The target is the sulfur reduction protein DsrE from Thermoplasmatales. The site comprises a largely hydrophobic helical surface, the loop that follows it, and the strands at either end of the target sequence.

Target sequence: MKVVIQVSEKEKIPMGNIVGTHIAVLKDVETVEVVFLESAIIATTHEDMIKPLLEDKKIIVMACRTSMEMNNIKETDLVKGVSATPMGGFIEIVRRQQEGWYYIHV

Starting minibinder (71 residues): SNSVDVVADLDAPREILEAIAQLRRDVAAKGGLTPEDYVITATENPRAGTITVTISLKTREPYEKFLRGLN

This is the structural model for those sequences.
């Protein structure tokens, strides 16, 4: 199974890391995508904030493009291993749900 | 508020919901709490198609201990 996790509040970044890594441990979980949006976008430029996610091969870390633009964050500012969404981060989450991914909001 | 929510799909597999509940207990223990300090509940919202797993702390002190367990 595949899981998409929304992290929209900077105060929830630690919880997002813990939920992401614990879900990724489950043997039936193939992929976990963590999408940072809104005030949580700061995690995508600070490796120390999301290091546990970056070290797990099952975990994909995505930065909301709209939140990046609102915060003057360029793709070159992203920590290695973080990708920008093609469009907005909420569109990414909806697309994954349409593909049959399970949704978690932290 | 003295609670922390994680929202999932209503039809999320049991193993995911159990992992969310268990990680909350683990974070609480890391923060120095015992099971008497909190309540974990699951609340269904069929209209939204979601289930919310909540850890509720009675007062501000247990809540702050829980947050420390996140780090």
């Amino acid at each position: 199974m595949k899981v998409v996790i929304q992290v929209s509040e900077k105060e929830k970044i630690p919880m997002g890391n813990i939920v992401g890594t614990h879900i990724a441990v489950l043997k039936d979980v193939e992929t976990v995508e963590v999408v940072f949006l809104e005030s949580a976008i700061i995690a995508t430029t600070h490796e120390d904030m999301i290091k546990p996610l970056l070290e797990d091969k099952k975990i994909i870390v995505m930065a909301c493009r709209t939140s990046m633009e609102m915060n003057n964050i360029k793709e070159t500012d992203l920590v290695k291993g973080v990708s920008a969404t093609p469009m907005g981060g909420f569109i990414e989450i909806v697309r994954r749900q349409q593909e049959g991914w399970y949704y978690i909001h932290v | 508020s003295n609670s922390v929510d994680v929202v999932a799909d209503l039809d999320a597999p049991r193993e995911i919901l159990e992992a969310i509940a268990q990680l909350r207990r683990d974070v609480a223990a890391k923060g120095g709490l015992t099971p008497e300090d909190y309540v974990i509940t699951a609340t269904e919202n069929p209209r939204a198609g979601t289930i919310t797993v909540t850890i509720s702390l009675k007062t501000r002190e247990p809540y702050e201990k829980f947050l420390r367990g996140l780090n």

In the starting design, V7 and D9 of the binder's first strand form backbone hydrogen bonds with target H105 and Y103. The binder's first helix lies against target M1, I18, V19, H22, I23, L26 and D28, and its second helix meets target M15. All structures and binding effects are computed, not measured. Mutations always refer to the binder, and each design derives from the current lead, initially the starting sequence.

## Design 1: E15Q

The E15Q variant's affinity is estimated to be higher than that of the starting design. In the first helix, binder E15 rests against target M1 and D28, bringing two negative charges together. Glutamine keeps both contacts and forms a hydrogen bond with D28, so relief of repulsion may contribute. E15Q is carried forward.

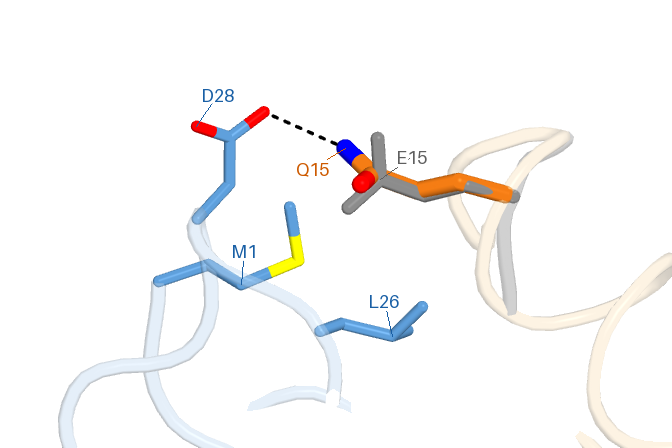
E15Q with the old side chain in gray, the new one in orange, and target M1, L26 and D28 in blue. Here and below, any dashes link polar atoms that lie close in one sampled model; the discussion ignores those that don't recur across predictions.

## Design 2: N71H

N71H is predicted to reduce binding sharply. The binder's terminal asparagine only grazes target P14, whereas histidine packs against it. This added contact does not explain the loss, and N71 is retained.

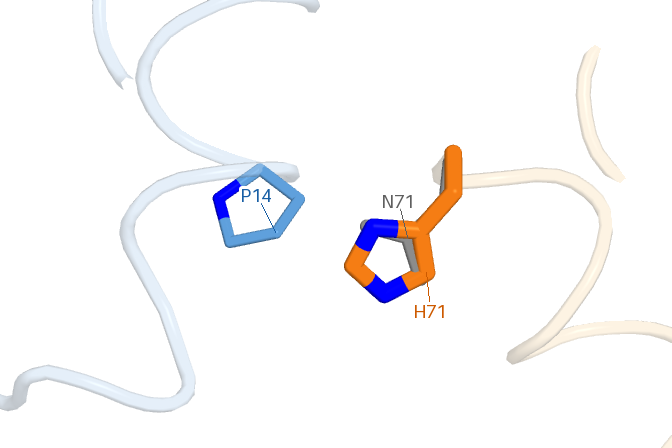
N71H beside target P14.

## Design 3: Q15R/V27Y

Next to the current lead, the Q15R/V27Y variant is modelled to bind far worse. In the lead, binder Q15 hydrogen-bonds to target D28, and V27, further along the same helix, contacts target I18. The variant cannot be placed reliably on the target. Either larger side chain might disturb the fit, but their effects cannot be separated, and neither is kept.

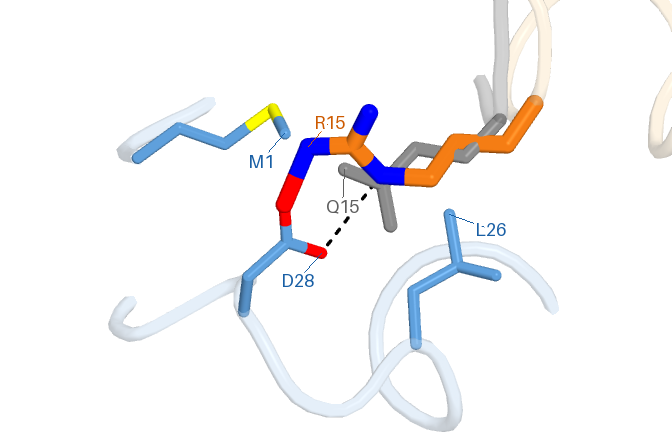
Q15R with target M1, L26 and D28.

## Design 4: Q15F

The estimated affinity of Q15F is much lower than that of the current lead. Phenylalanine cannot reproduce glutamine's hydrogen bond to target D28, and a bulky nonpolar ring may be ill suited to that acidic neighbour. With no dependable binding mode, this explanation is tentative. Q15 stays.

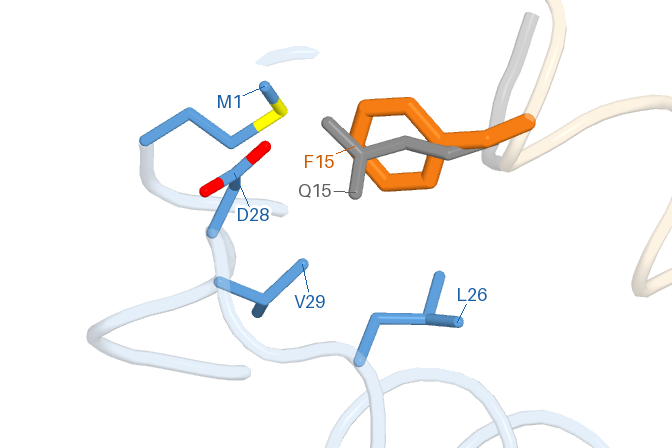
Q15F with target M1, L26, D28 and V29.

## Design 5: V7T

For V7T, the prediction is a large reduction in binding. Threonine preserves the backbone hydrogen bond from the binder's first strand to target H105, so the contacts offer no explanation. Because the two side chains are similar in shape, valine's nonpolar character may be what matters. V7 is retained.

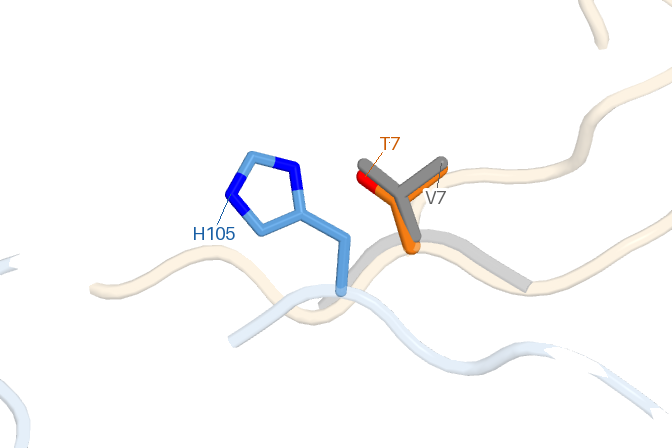
V7T beside target H105.

## Design 6: Q15K

Compared with the current lead, Q15K is expected to bind far worse. Lysine still contacts target M1 and D28 and replaces the hydrogen bond to D28 with a salt bridge. These seemingly favorable contacts leave the loss unexplained and show that pairing opposite charges does not guarantee a predicted gain. The mutation is discarded.

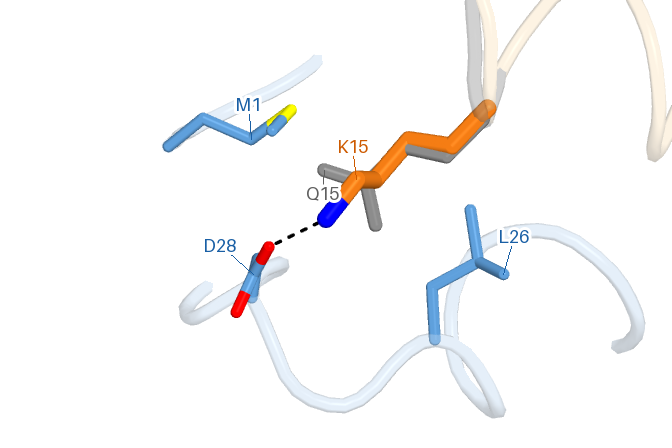
Q15K with target M1, L26 and D28.

## Design 7: P13K

The affinity of P13K is estimated to fall far below that of the current lead. Binder P13, in the loop before the first helix, sits against target M1 and Y102, while the lysine variant has no well-defined placement. Proline may supply both a compact nonpolar surface and a rigid loop. It is retained.

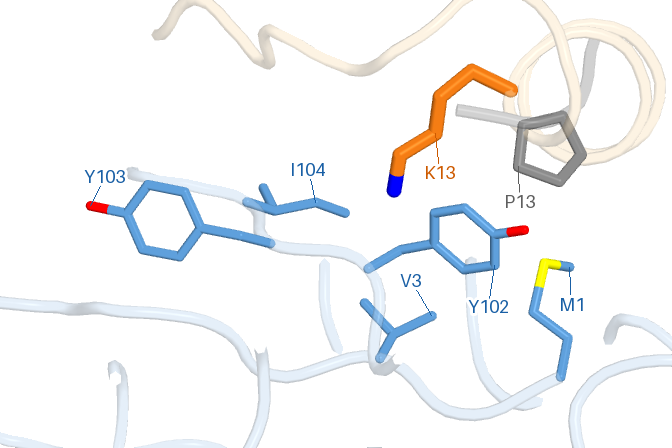
P13K with target M1, V3, Y102, Y103 and I104.

## Design 8: L23A

L23A is predicted to enhance binding greatly. Alanine at this first-helix position touches the same target residues as leucine: I18, V19 and H22. New contacts appear elsewhere, with binder V6, Q15 and A19 reaching target V106, L26 and I23, respectively. The smaller side chain probably lets the binder settle closer along the site. L23A joins E15Q in the current lead.

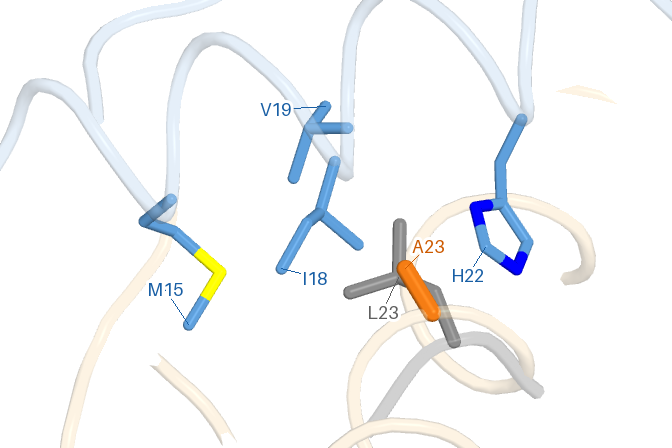
L23A with target M15, I18, V19 and H22.

## Design 9: D11N

Next to the current lead, D11N is modelled to bind about equally well. Both aspartate and asparagine at this loop position only brush target Y102, suggesting that the charge matters little here. The lead keeps D11.

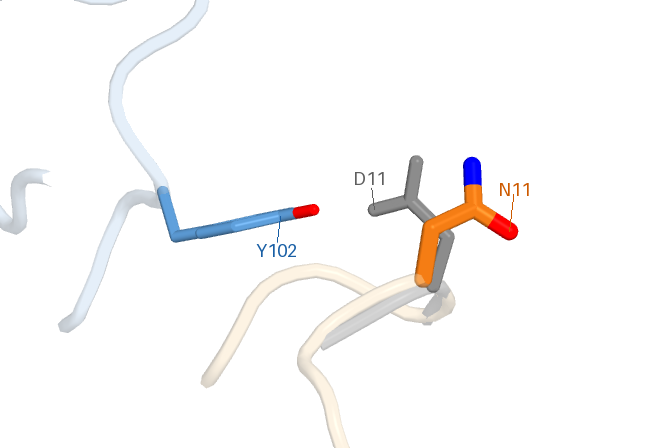
D11N beside target Y102.

## Design 10: I20A

The I20A variant's affinity is estimated to be lower than that of the current lead. Binder I20, in the first helix, packs against target I104, whereas alanine makes no lasting target contact. Binder I16 gains a contact with target V3, but this apparently does not compensate for the missing hydrophobic bulk. I20 is retained.

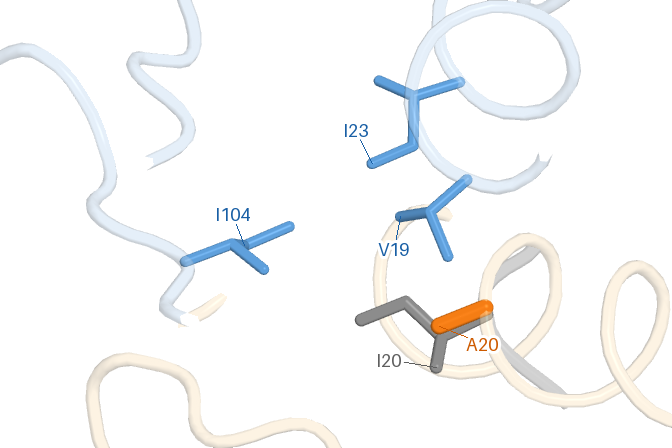
I20A with target V19, I23 and I104.

## Design 11: V7D

The prediction for V7D is much weaker binding. Position 7 loses its backbone hydrogen bond to target H105, and neighbouring binder V6 loses contact with target V106. Aspartate is charged and a poor strand former, which may loosen the pairing. Together with V7T, this suggests a preference for a nonpolar side chain, and valine stays.

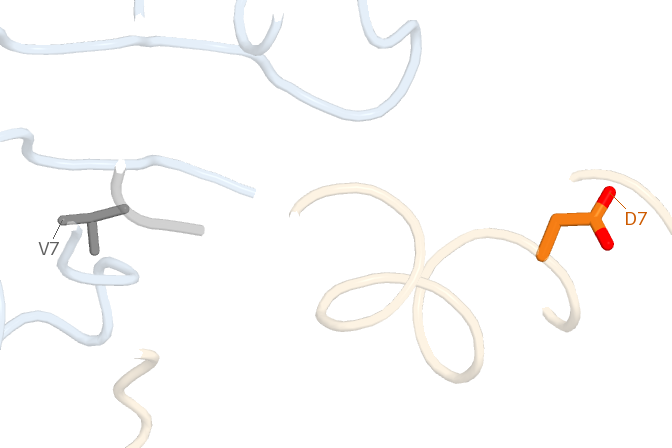
V7D with the old binder laid onto the new pose and no target residue close enough to be drawn.

## Design 12: P13M

Relative to the current lead, P13M is expected to bind far worse. Proline's packing against target M1 and Y102 gives way to an uncertain binding mode. Since methionine and lysine both fare poorly, proline's shape or backbone constraint seems to matter beyond hydrophobicity alone. The lead is unchanged.

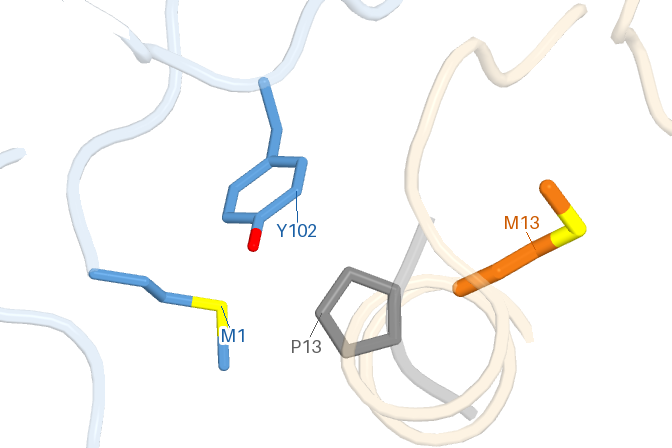
P13M with target M1 and Y102.

## Design 13: D9N

The affinity of D9N is estimated to be close to that of the current lead. Asparagine no longer packs against target Y103, but it keeps the strand pairing and the additional hydrogen bond to that residue's backbone. Hydrogen bonding thus appears more important here than charge. D9 is retained.

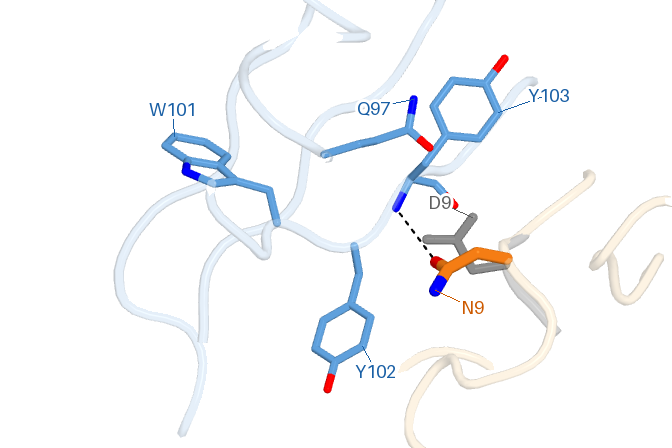
D9N with target Q97, W101, Y102 and Y103.

## Design 14: V7D/A48R

V7D/A48R is predicted to reduce binding severely. In the lead, binder V7 pairs with target H105, while binder loop residue A48 has no persistent target contact. The variant yields no reliable model of the complex. V7D alone already gives a large predicted loss, so the effect of A48R remains unknown. Neither is kept.

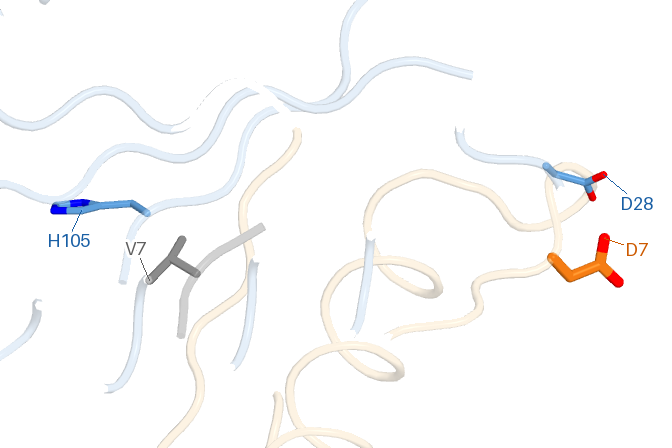
V7D with target D28 and H105, the variant laid onto the earlier design's pose.

## Design 15: Q15E/R24M

Next to the current lead, the Q15E/R24M variant is modelled to bind better. The restored glutamate still contacts target M1 and L26 but trades the hydrogen bond to D28 for a close approach of like charges. Also in the first helix, binder R24 lies against target M15, whereas M24 has no stable target contact. Binder V6 gains a contact with target M15, and binder I20 loses its contact with target I104.

These changes do not clearly explain the gain. The earlier advantage of glutamine over glutamate arose in a different background, and R24M is not tested alone, so neither mutation can be credited. Both are carried forward.

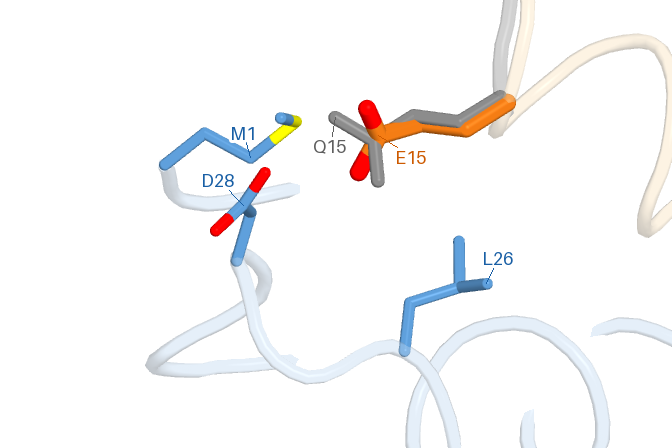
Q15E with target M1, L26 and D28.

## Design 16: D5A/L70W

The estimated affinity of D5A/L70W is lower than that of the current lead. In the first strand, binder D5 lightly touches target K12 and V106, and alanine keeps only the marginal contact with K12. In the second helix, tryptophan contacts target P14 and M15 as leucine does, while binder V6 loses its contact with M15. That loss may contribute, but it cannot be assigned to either mutation. Both are discarded.

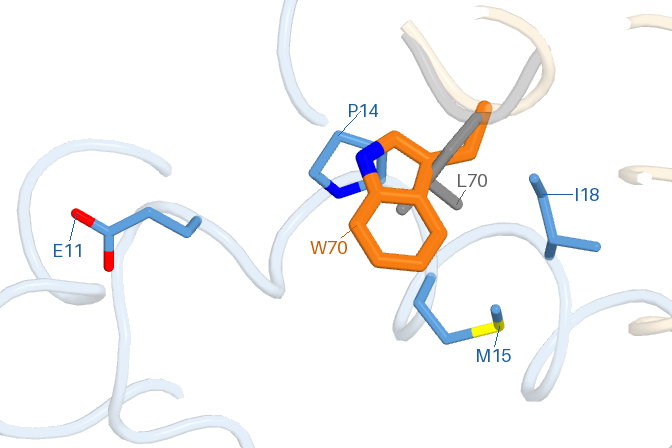
L70W with target E11, P14, M15 and I18.

## Resulting binder and site preferences

Design 15 is the best overall. Because position 15 returns to glutamate, it differs from the start only by L23A/R24M. It is predicted to bind far better than the starting design, with a confidently modelled interface.

Final sequence: SNSVDVVADLDAPREILEAIAQAMRDVAAKGGLTPEDYVITATENPRAGTITVTISLKTREPYEKFLRGLN

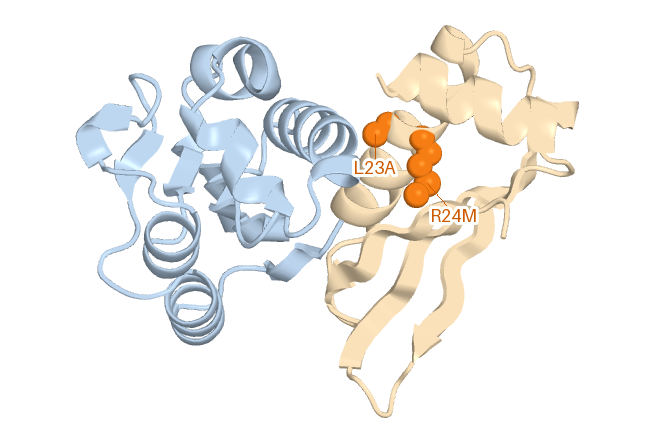
The final complex, with the target in pale blue, the binder in pale orange and side chains that differ from the start as orange spheres.

The predictions favor a binder that pairs a strand with target Y103 and H105 and covers the adjacent hydrophobic surface with helices. On the binder strand, they favor valine over threonine or aspartate at position 7 and accept either aspartate or asparagine for hydrogen bonding at position 9. In the following loop, proline at position 13 is preferred against target M1 and Y102 over long, flexible lysine or methionine.

In the binder's first helix, the predictions favor a small residue at position 23, facing target I18, V19 and H22, but isoleucine over alanine at position 20, although its contact with target I104 does not persist. Binder I16, A19 and V27 extend the nonpolar face, Q22 and D26 meet target H22, and binder V6, F66 and L70 gather around target M15, though none of these positions is tested alone. At binder position 15, near target D28, the favored choices are glutamine, or glutamate together with M24, while lysine and phenylalanine are best avoided.